Reworking a nanobody against a DUF1902 domain-containing protein

The target is a DUF1902 domain-containing protein from Sphingomonadales: MKPEPILSVQVAVEWDDEAGVWVATSDDVPGLTAEHADFRALQGIVLELIPVLLVENDMLPDLHGQQQLPVHIAASALAKGKALVAA

The starting nanobody, numbered sequentially along its chain: QVQLVESGGGSVQAGGSLRLSCAASGKTSSIRVMGWFRQAPGKEREGVAALIIALDRTYYADSVKGRFTVSLDNAKNTVYLQMNSLKPEDTALYYCAAALRYSFETLRRETYDYWGQGTQVTVSA

Here is the predicted structure of the unmutated complex.
Amino acid sequence: MKPEPILSVQVAVEWDDEAGVWVATSDDVPGLTAEHADFRALQGIVLELIPVLLVENDMLPDLHGQQQLPVHIAASALAKGKALVAA
Amino acid sequence: QVQLVESGGGSVQAGGSLRLSCAASGKTSSIRVMGWFRQAPGKEREGVAALIIALDRTYYADSVKGRFTVSLDNAKNTVYLQMNSLKPEDTALYYCAAALRYSFETLRRETYDYWGQGTQVTVSA
Repeated sequence: MKPEPILSVQVAVEWDDEAGVWVATSDDVPGLTAEHADFRALQGIVLELIPVLLVENDMLPDLHGQQQLPVHIAASALAKGKALVAA
Repeated sequence: QVQLVESGGGSVQAGGSLRLSCAASGKTSSIRVMGWFRQAPGKEREGVAALIIALDRTYYADSVKGRFTVSLDNAKNTVYLQMNSLKPEDTALYYCAAALRYSFETLRRETYDYWGQGTQVTVSA
């Protein structure tokens, strides 16, 4: 049986240096703004939140009998510093 | 805008129980996390309990696990803190707090955007 195409959820994770947390957002899931200091824990929590929010927003796609929704999580961090330069 | 009003504080003897209430008003549908904090004189405000509303998931400071329970009444937009087996070290001003985004740093004061005025809990030996 050939798997049917399933819409995947795109999640962006960015490091917030001032707050000391990773912040997850998704254009595919309205209301998803989640943060955690532990990136691995944030990944698991995002996977738990997505179906809850999609159901609450009446946006859960038809999975055609499948019980899983693909989720792609991409993370980035910006760090700024100053290097001492000899005169 | 969210407003939070605590109530239910008072004096009890050690071993007693109290239930605190936190009534929320304003844009309450935007609240994602509710937390309870406390501050004893001369100490920093510390996280006590929190609830992630969408997941119905609770978090507790180690010092209160098994004794305190946080719960939510959605119909009344009210969060509760049931405090059992109270000890003199639980004496503090208790604050309710709300966050508009999901944060799993639930016992960290910086997580929360809105705060109540506090309600005093005094536990005598």

All structures and changes in binding described here are computational predictions, unconfirmed by measurement.

Problem: What does Phe104→Val, in the binder's CDR3 loop, do to the starting design?

Solution: It is predicted to be beneficial, and the variant becomes the incumbent, the best design so far. Phe104 lay against the target's His36, Ile45 and Leu49 and made a backbone hydrogen bond with Glu35. Valine keeps only Ile45. The binder's Tyr102 and Ser103 also lose contacts, but its Arg101 gains the target's Val23 and Ala34. A compact side chain may let the loop settle better despite touching less.

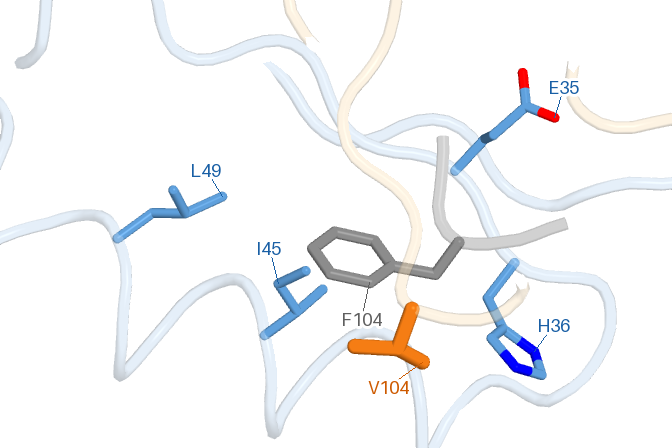
Phe104→Val near the target's Glu35, His36, Ile45 and Leu49, with the old side chain gray, the new one orange and target residues blue. Throughout, dashed lines are the polar contacts of just the one model drawn; some don't hold up in repeat predictions, and the text doesn't count them.

Problem: How does the incumbent respond to Arg101→Ile in CDR3?

Solution: The replacement is predicted to be strongly deleterious. Arginine stretches across the target's strand residues Val23, Thr33, Ala34 and Glu35, forming a salt bridge with the last. Isoleucine touches only Thr33 and Glu35 and has no charge to offer. Both reach and charge probably matter.

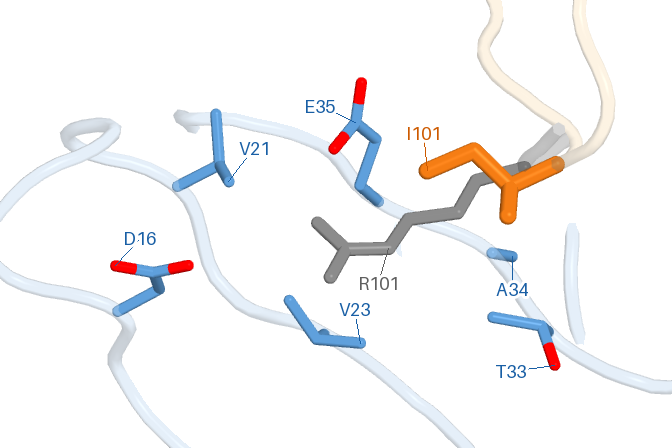
Arg101→Ile beside the target's Val23, Thr33, Ala34 and Glu35.

Problem: What comes of Glu105→Asp + Thr111→Tyr, both in CDR3?

Solution: The pair is predicted to be beneficial and joins Val104 in the new incumbent. The shorter aspartate only grazes the target's His36, where glutamate had rested. Tyr111 lies against the target's Glu35, whereas threonine had no lasting contact. The binder's Ser103 also settles against Glu35 and hydrogen-bonds to its backbone. Fuller coverage of that strand may help, but neither replacement can be credited alone.

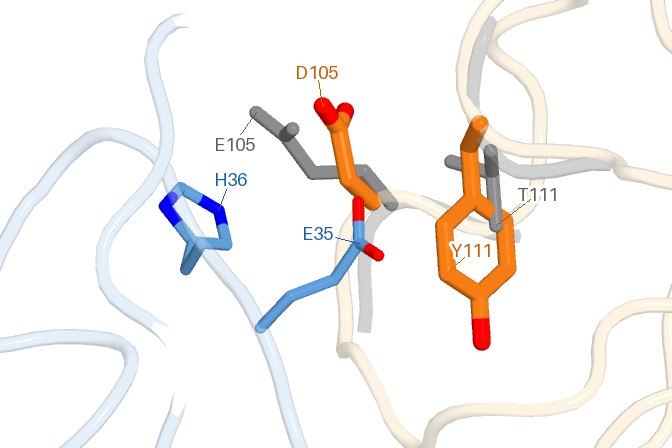
Glu105→Asp + Thr111→Tyr with the target's Glu35 and His36.

Problem: What happens with Ser103→Gly in CDR3?

Solution: A strongly deleterious effect is predicted. Glycine gives up serine's hydrogen bond to the backbone of the target's Glu35 and hardly meets that residue. The binder's Arg101 also slips off Val23 and Ala34. Losing the hydroxyl while adding flexibility plausibly loosens the loop.

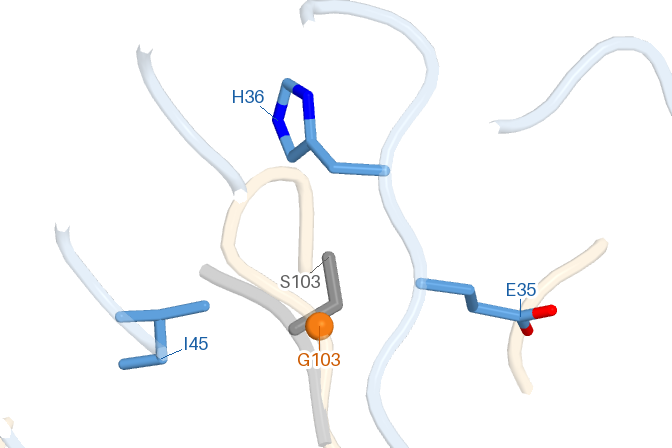
Ser103→Gly near the target's Glu35, His36 and Ile45.

Problem: Over in CDR1, how does Arg32→Tyr fare?

Solution: It is predicted to be strongly deleterious. The binder's Arg32 rests against Gly31 in a target loop, and with tyrosine the complex cannot be modelled reliably. Arginine's flexibility or charge may matter, though this modest contact does not explain so large an effect.

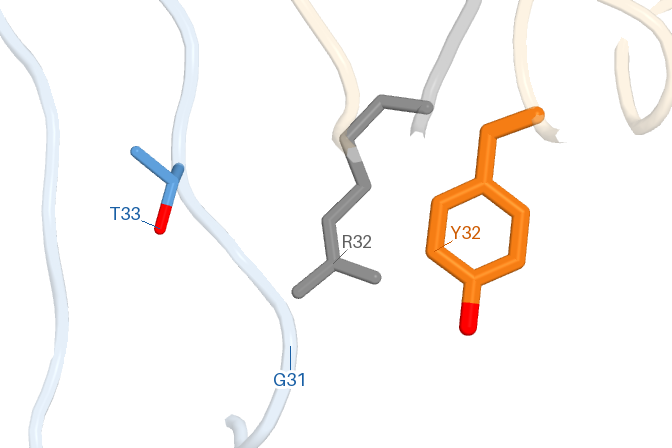
Arg32→Tyr beside the target's Gly31 and Thr33.

Problem: Back in CDR3, what is the effect of Arg101→Ser?

Solution: This is predicted to be strongly deleterious. Serine reaches only the target's Thr33, giving up Val23, Ala34 and the salt bridge to Glu35. With both a hydrophobic and a small polar substitute faring poorly, the position seems to need arginine's long, charged side chain.

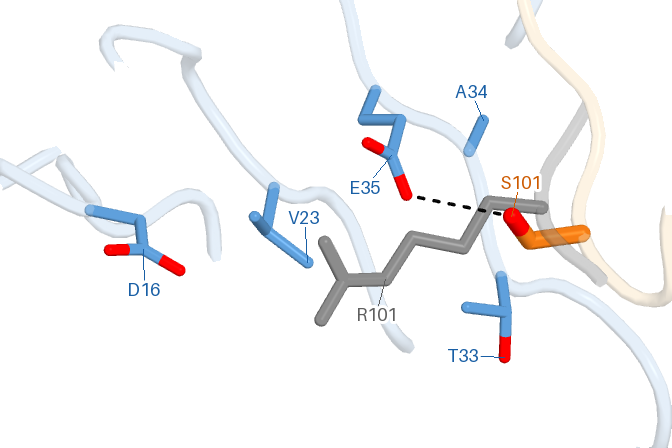
Arg101→Ser with the target's Val23, Thr33, Ala34 and Glu35.

Problem: What does Arg32→Leu + Arg101→Tyr do, spanning CDR1 and CDR3?

Solution: Together they are predicted to be strongly deleterious. No dependable binding arrangement emerges. The replacements remove the arginine beside the target's Gly31 and the one paired with Glu35. Shedding positive charge against an acidic target is a plausible cost, but this trial cannot divide the blame.

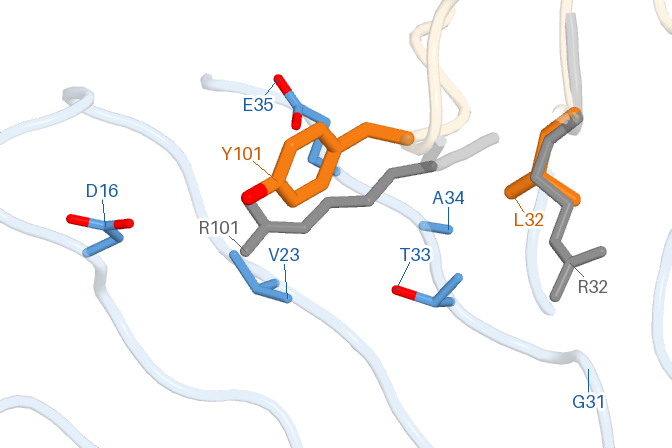
Arg32→Leu + Arg101→Tyr overlaid on the incumbent's pose, near the target's Gly31, Thr33 and Glu35.

Problem: How does Ile52→Arg + Arg101→Pro, in CDR2 and CDR3, compare with the incumbent?

Solution: The combination is predicted to be strongly deleterious. The binder's Ile52 only brushed the target's Ile45, and the variant's placement is too uncertain to read new contacts. Proline cannot reproduce the salt bridge to Glu35 and restricts the backbone, while Arg52 adds charge near a hydrophobic residue. Either could contribute.

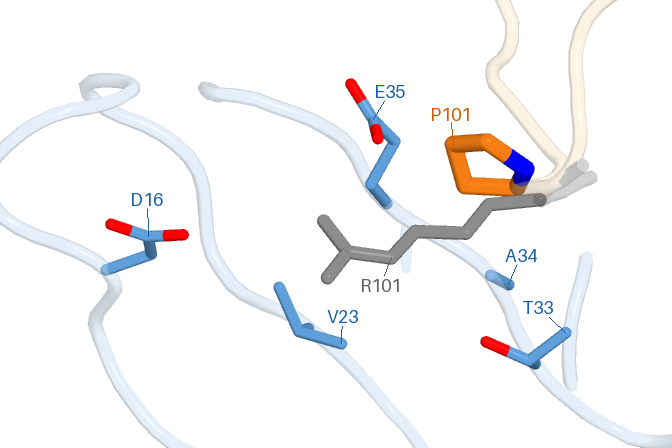
Arg101→Pro overlaid on the incumbent's pose, near the target's Val23, Thr33, Ala34 and Glu35.

Problem: What follows from Tyr102→Asp in CDR3?

Solution: The change is predicted to be strongly deleterious. Like tyrosine, aspartate makes backbone hydrogen bonds with the target's Thr33 and Glu35 and touches Ala34 and Leu49. Elsewhere, the binder's Leu55 loses Val52 and its Arg101 loses Ala34. The contacts say little, but a carboxylate is probably a poor match for the hydrophobic surface between strand and helix.

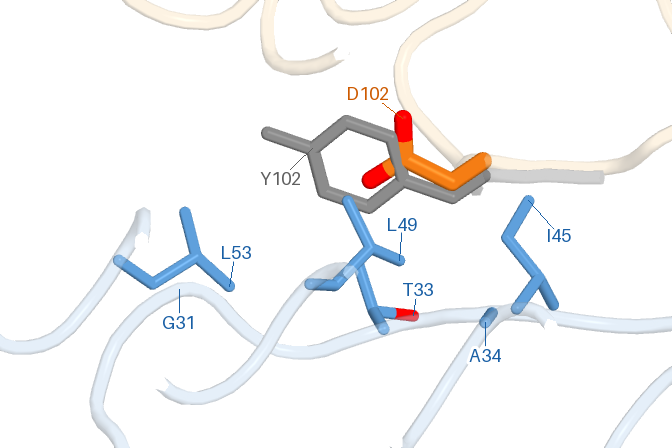
Tyr102→Asp near the target's Thr33, Ala34 and Leu49.

Problem: How does Asp105→Leu in CDR3 turn out?

Solution: It is predicted to be strongly deleterious. Aspartate has only a glancing contact with the target's His36, yet the leucine variant finds no convincing position on the target. The contacts do not account for this. An acidic residue here may help shape the binder's own loop.

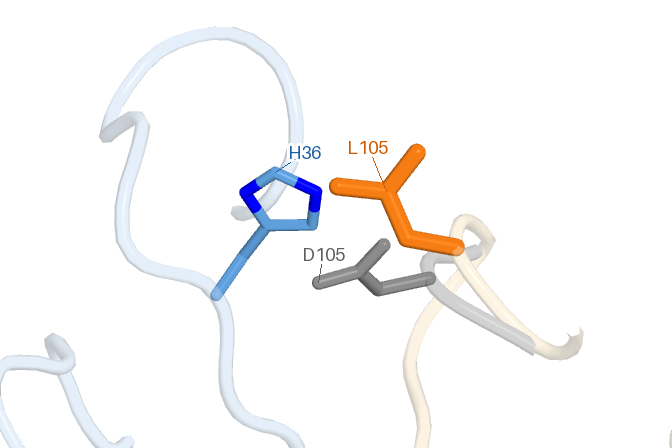
Asp105→Leu overlaid on the incumbent's pose, beside the target's His36.

Problem: What does Ser103→Leu do in the same loop?

Solution: The replacement is predicted to be strongly deleterious. Leucine still lies against the target's Glu35 but cannot make serine's side-chain hydrogen bond, and the binder's Tyr111 loses its contact there. New contacts from the binder's Arg32 and Val104 do not compensate. Glycine and leucine both lack the hydroxyl, suggesting that it is what counts.

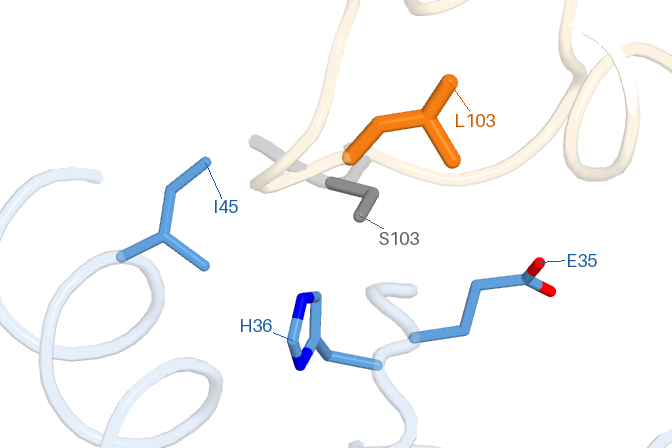
Ser103→Leu with the target's Glu35, His36 and Ile45.

Problem: What is the result of Tyr102→Glu?

Solution: A strongly deleterious outcome is predicted. Tyrosine joins CDR3 to the target's strand and rests on Ala34 and Leu49, whereas glutamate leaves the binding geometry uncertain. As with aspartate, trading a ring for an acid seems ill suited to this nonpolar spot.

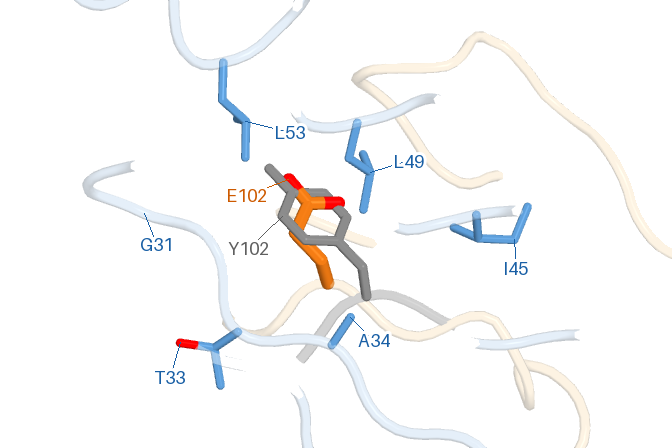
Tyr102→Glu near the target's Thr33, Ala34 and Leu49.

Problem: How does the incumbent take Val104→Trp + Tyr111→His, both in CDR3?

Solution: The pair is predicted to be strongly deleterious. Tryptophan extends valine's contact with the target's Ile45 to Glu48 and Leu49, and hydrogen-bonds to Glu48. Histidine stays against Glu35 and adds a hydrogen bond. These richer contacts do not explain the loss. Bulk at 104 is a suspect, given the phenylalanine result, but the two replacements cannot be separated.

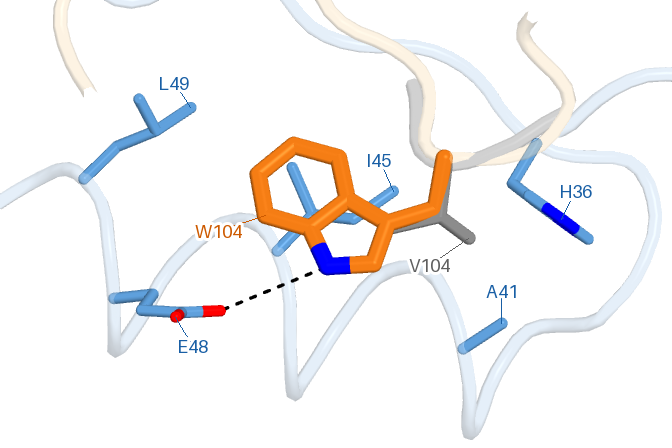
Val104→Trp near the target's Ile45, Glu48 and Leu49.

Problem: What does Tyr102→Phe, which removes a hydroxyl, do?

Solution: It is predicted to be strongly deleterious. Phenylalanine preserves the backbone hydrogen bonds and the packing against the target's Ala34 and Leu49, and adds Leu53, while the binder's Arg101 loses Ala34. The hydroxyl appears to matter, though the contacts do not show why.

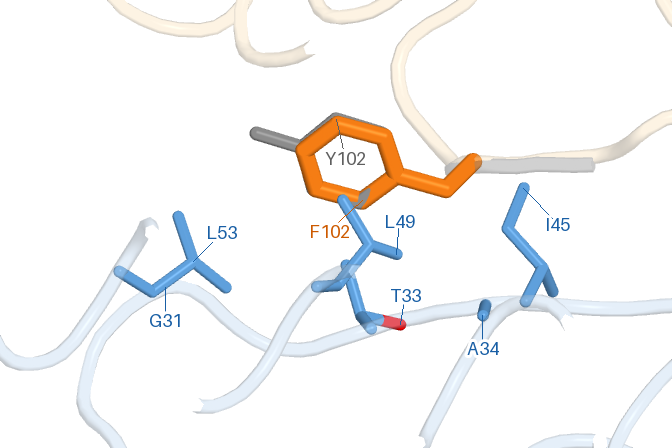
Tyr102→Phe among the target's Ala34, Leu49 and Leu53.

Problem: And Tyr102→Trp?

Solution: This replacement is predicted to be strongly deleterious. The complex is too poorly defined to say what becomes of tyrosine's contacts. The larger ring system may not fit between the target's Ala34 and Leu49, and being aromatic is apparently not enough.

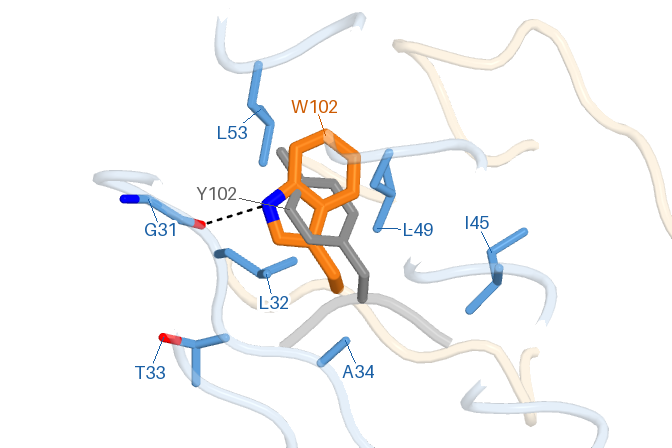
Tyr102→Trp near the target's Thr33, Ala34, Leu49 and Leu53.

Problem: How does Tyr102→Arg fare?

Solution: Arginine here is predicted to be strongly deleterious. It yields no trustworthy model of the complex. Although the target is acidic overall, tyrosine's side chain sits against Ala34 and Leu49, which probably welcome a positive charge no more than a negative one.

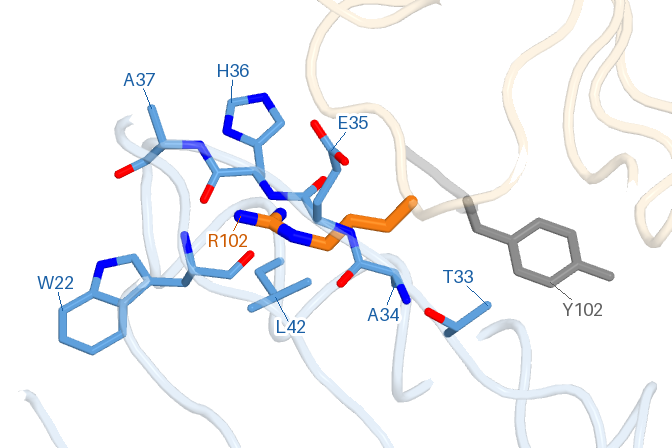
Tyr102→Arg overlaid on the incumbent's pose, near the target's Thr33, Ala34, Glu35 and His36.

Problem: What does Arg32→Leu do on its own in CDR1?

Solution: Alone, it is predicted to be strongly deleterious. Leucine, like tyrosine, replaces the arginine beside the target's Gly31 and leaves the binder without a well-defined placement. This replacement could therefore account for the earlier result with Arg101→Tyr. Arg32 seems to contribute more than its contact reveals.

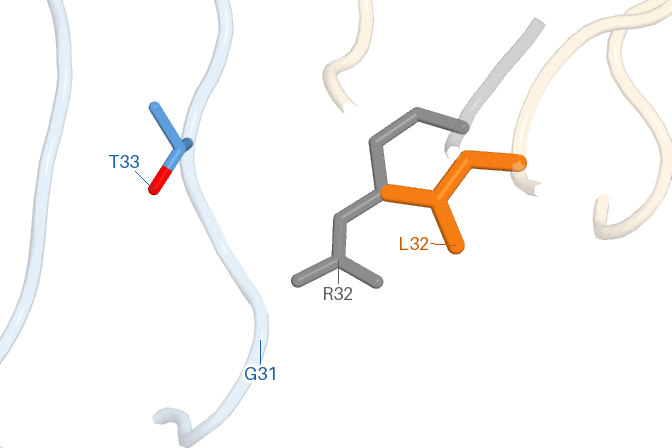
Arg32→Leu beside the target's Gly31 and Thr33.

Problem: What comes of Ile52→Thr + Tyr102→Glu, in CDR2 and CDR3?

Solution: The two are predicted to be strongly deleterious. Threonine loses isoleucine's faint touch on the target's Ile45. Glutamate this time keeps the backbone hydrogen bonds and lies against Ala34, Ile45 and Leu49, still an acid among hydrophobic neighbors. Since Tyr102→Glu fared poorly alone, little can be concluded about Thr52.

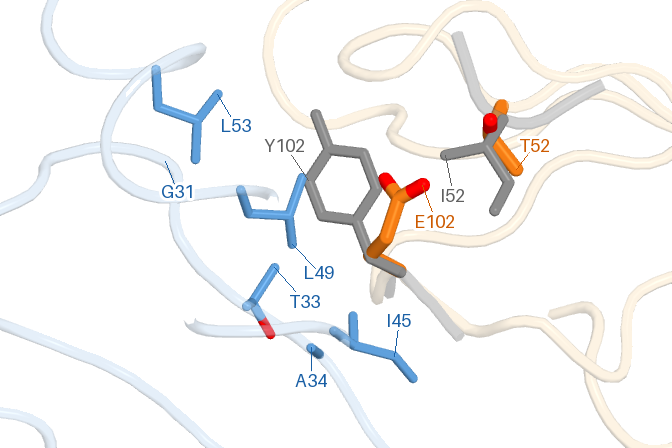
Ile52→Thr + Tyr102→Glu near the target's Ala34, Ile45 and Leu49.

Problem: What is the effect of Val104→Thr in CDR3?

Solution: It is predicted to be beneficial, and the variant becomes the incumbent. Threonine has nearly valine's shape, with a hydroxyl in place of one methyl. It stays against the target's Ile45 and adds a hydrogen bond to His36. That mixed character appears to suit a site bordered by a hydrophobic helix residue and a polar strand residue.

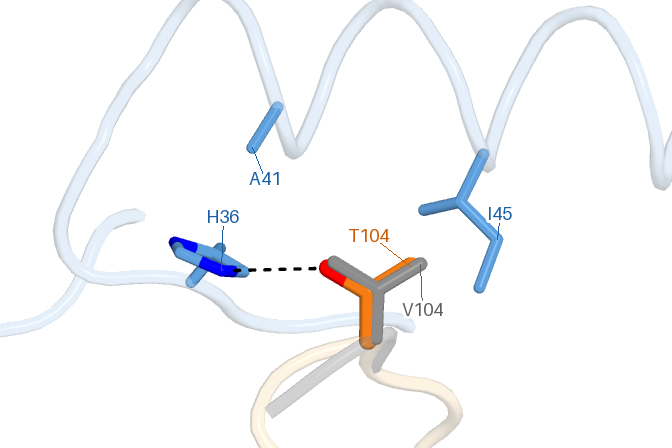
Val104→Thr with the target's His36, Ala41 and Ile45.

The best design overall carries Phe104→Thr + Glu105→Asp + Thr111→Tyr. It has a confidently modelled interface and is predicted to be a large improvement on the start.

Its sequence is: QVQLVESGGGSVQAGGSLRLSCAASGKTSSIRVMGWFRQAPGKEREGVAALIIALDRTYYADSVKGRFTVSLDNAKNTVYLQMNSLKPEDTALYYCAAALRYSTDTLRREYYDYWGQGTQVTVSA

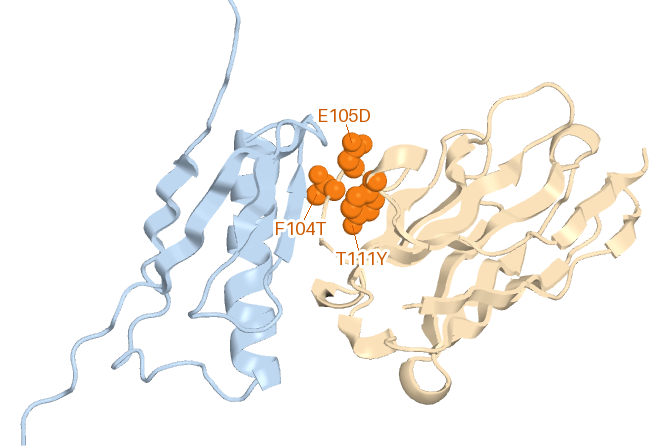
The final complex, with the target pale blue, the binder pale orange and side chains that differ from the start as orange spheres.

For this target, the predictions favor a CDR3 laid along the strand from Thr33 to His36. On the binder, position 101 calls for arginine, long enough to reach the target's Val23 and charged to pair with Glu35. Position 102 pairs its backbone with that strand and prefers tyrosine against Ala34 and Leu49, over even phenylalanine. Position 103 favors serine, whose hydroxyl meets the backbone of Glu35. Position 104 does best with a small, branched side chain, especially threonine, which serves both Ile45 and His36.

Around this core, the predictions favor keeping the binder's Arg32 beside the target's Gly31, and Asp105 together with Tyr111, which covers Glu35. In CDR2, Leu55 rests on the target's Leu49 and Arg57 forms a salt bridge with Glu48, though neither was varied.

The predictions argue against removing Arg32 or Arg101, putting charge or a different ring at 102, dropping the hydroxyl at 103, placing leucine at 105 and, more tentatively, using a bulky aromatic at 104. They favor a close match of size and polarity at each position over simply making more contacts.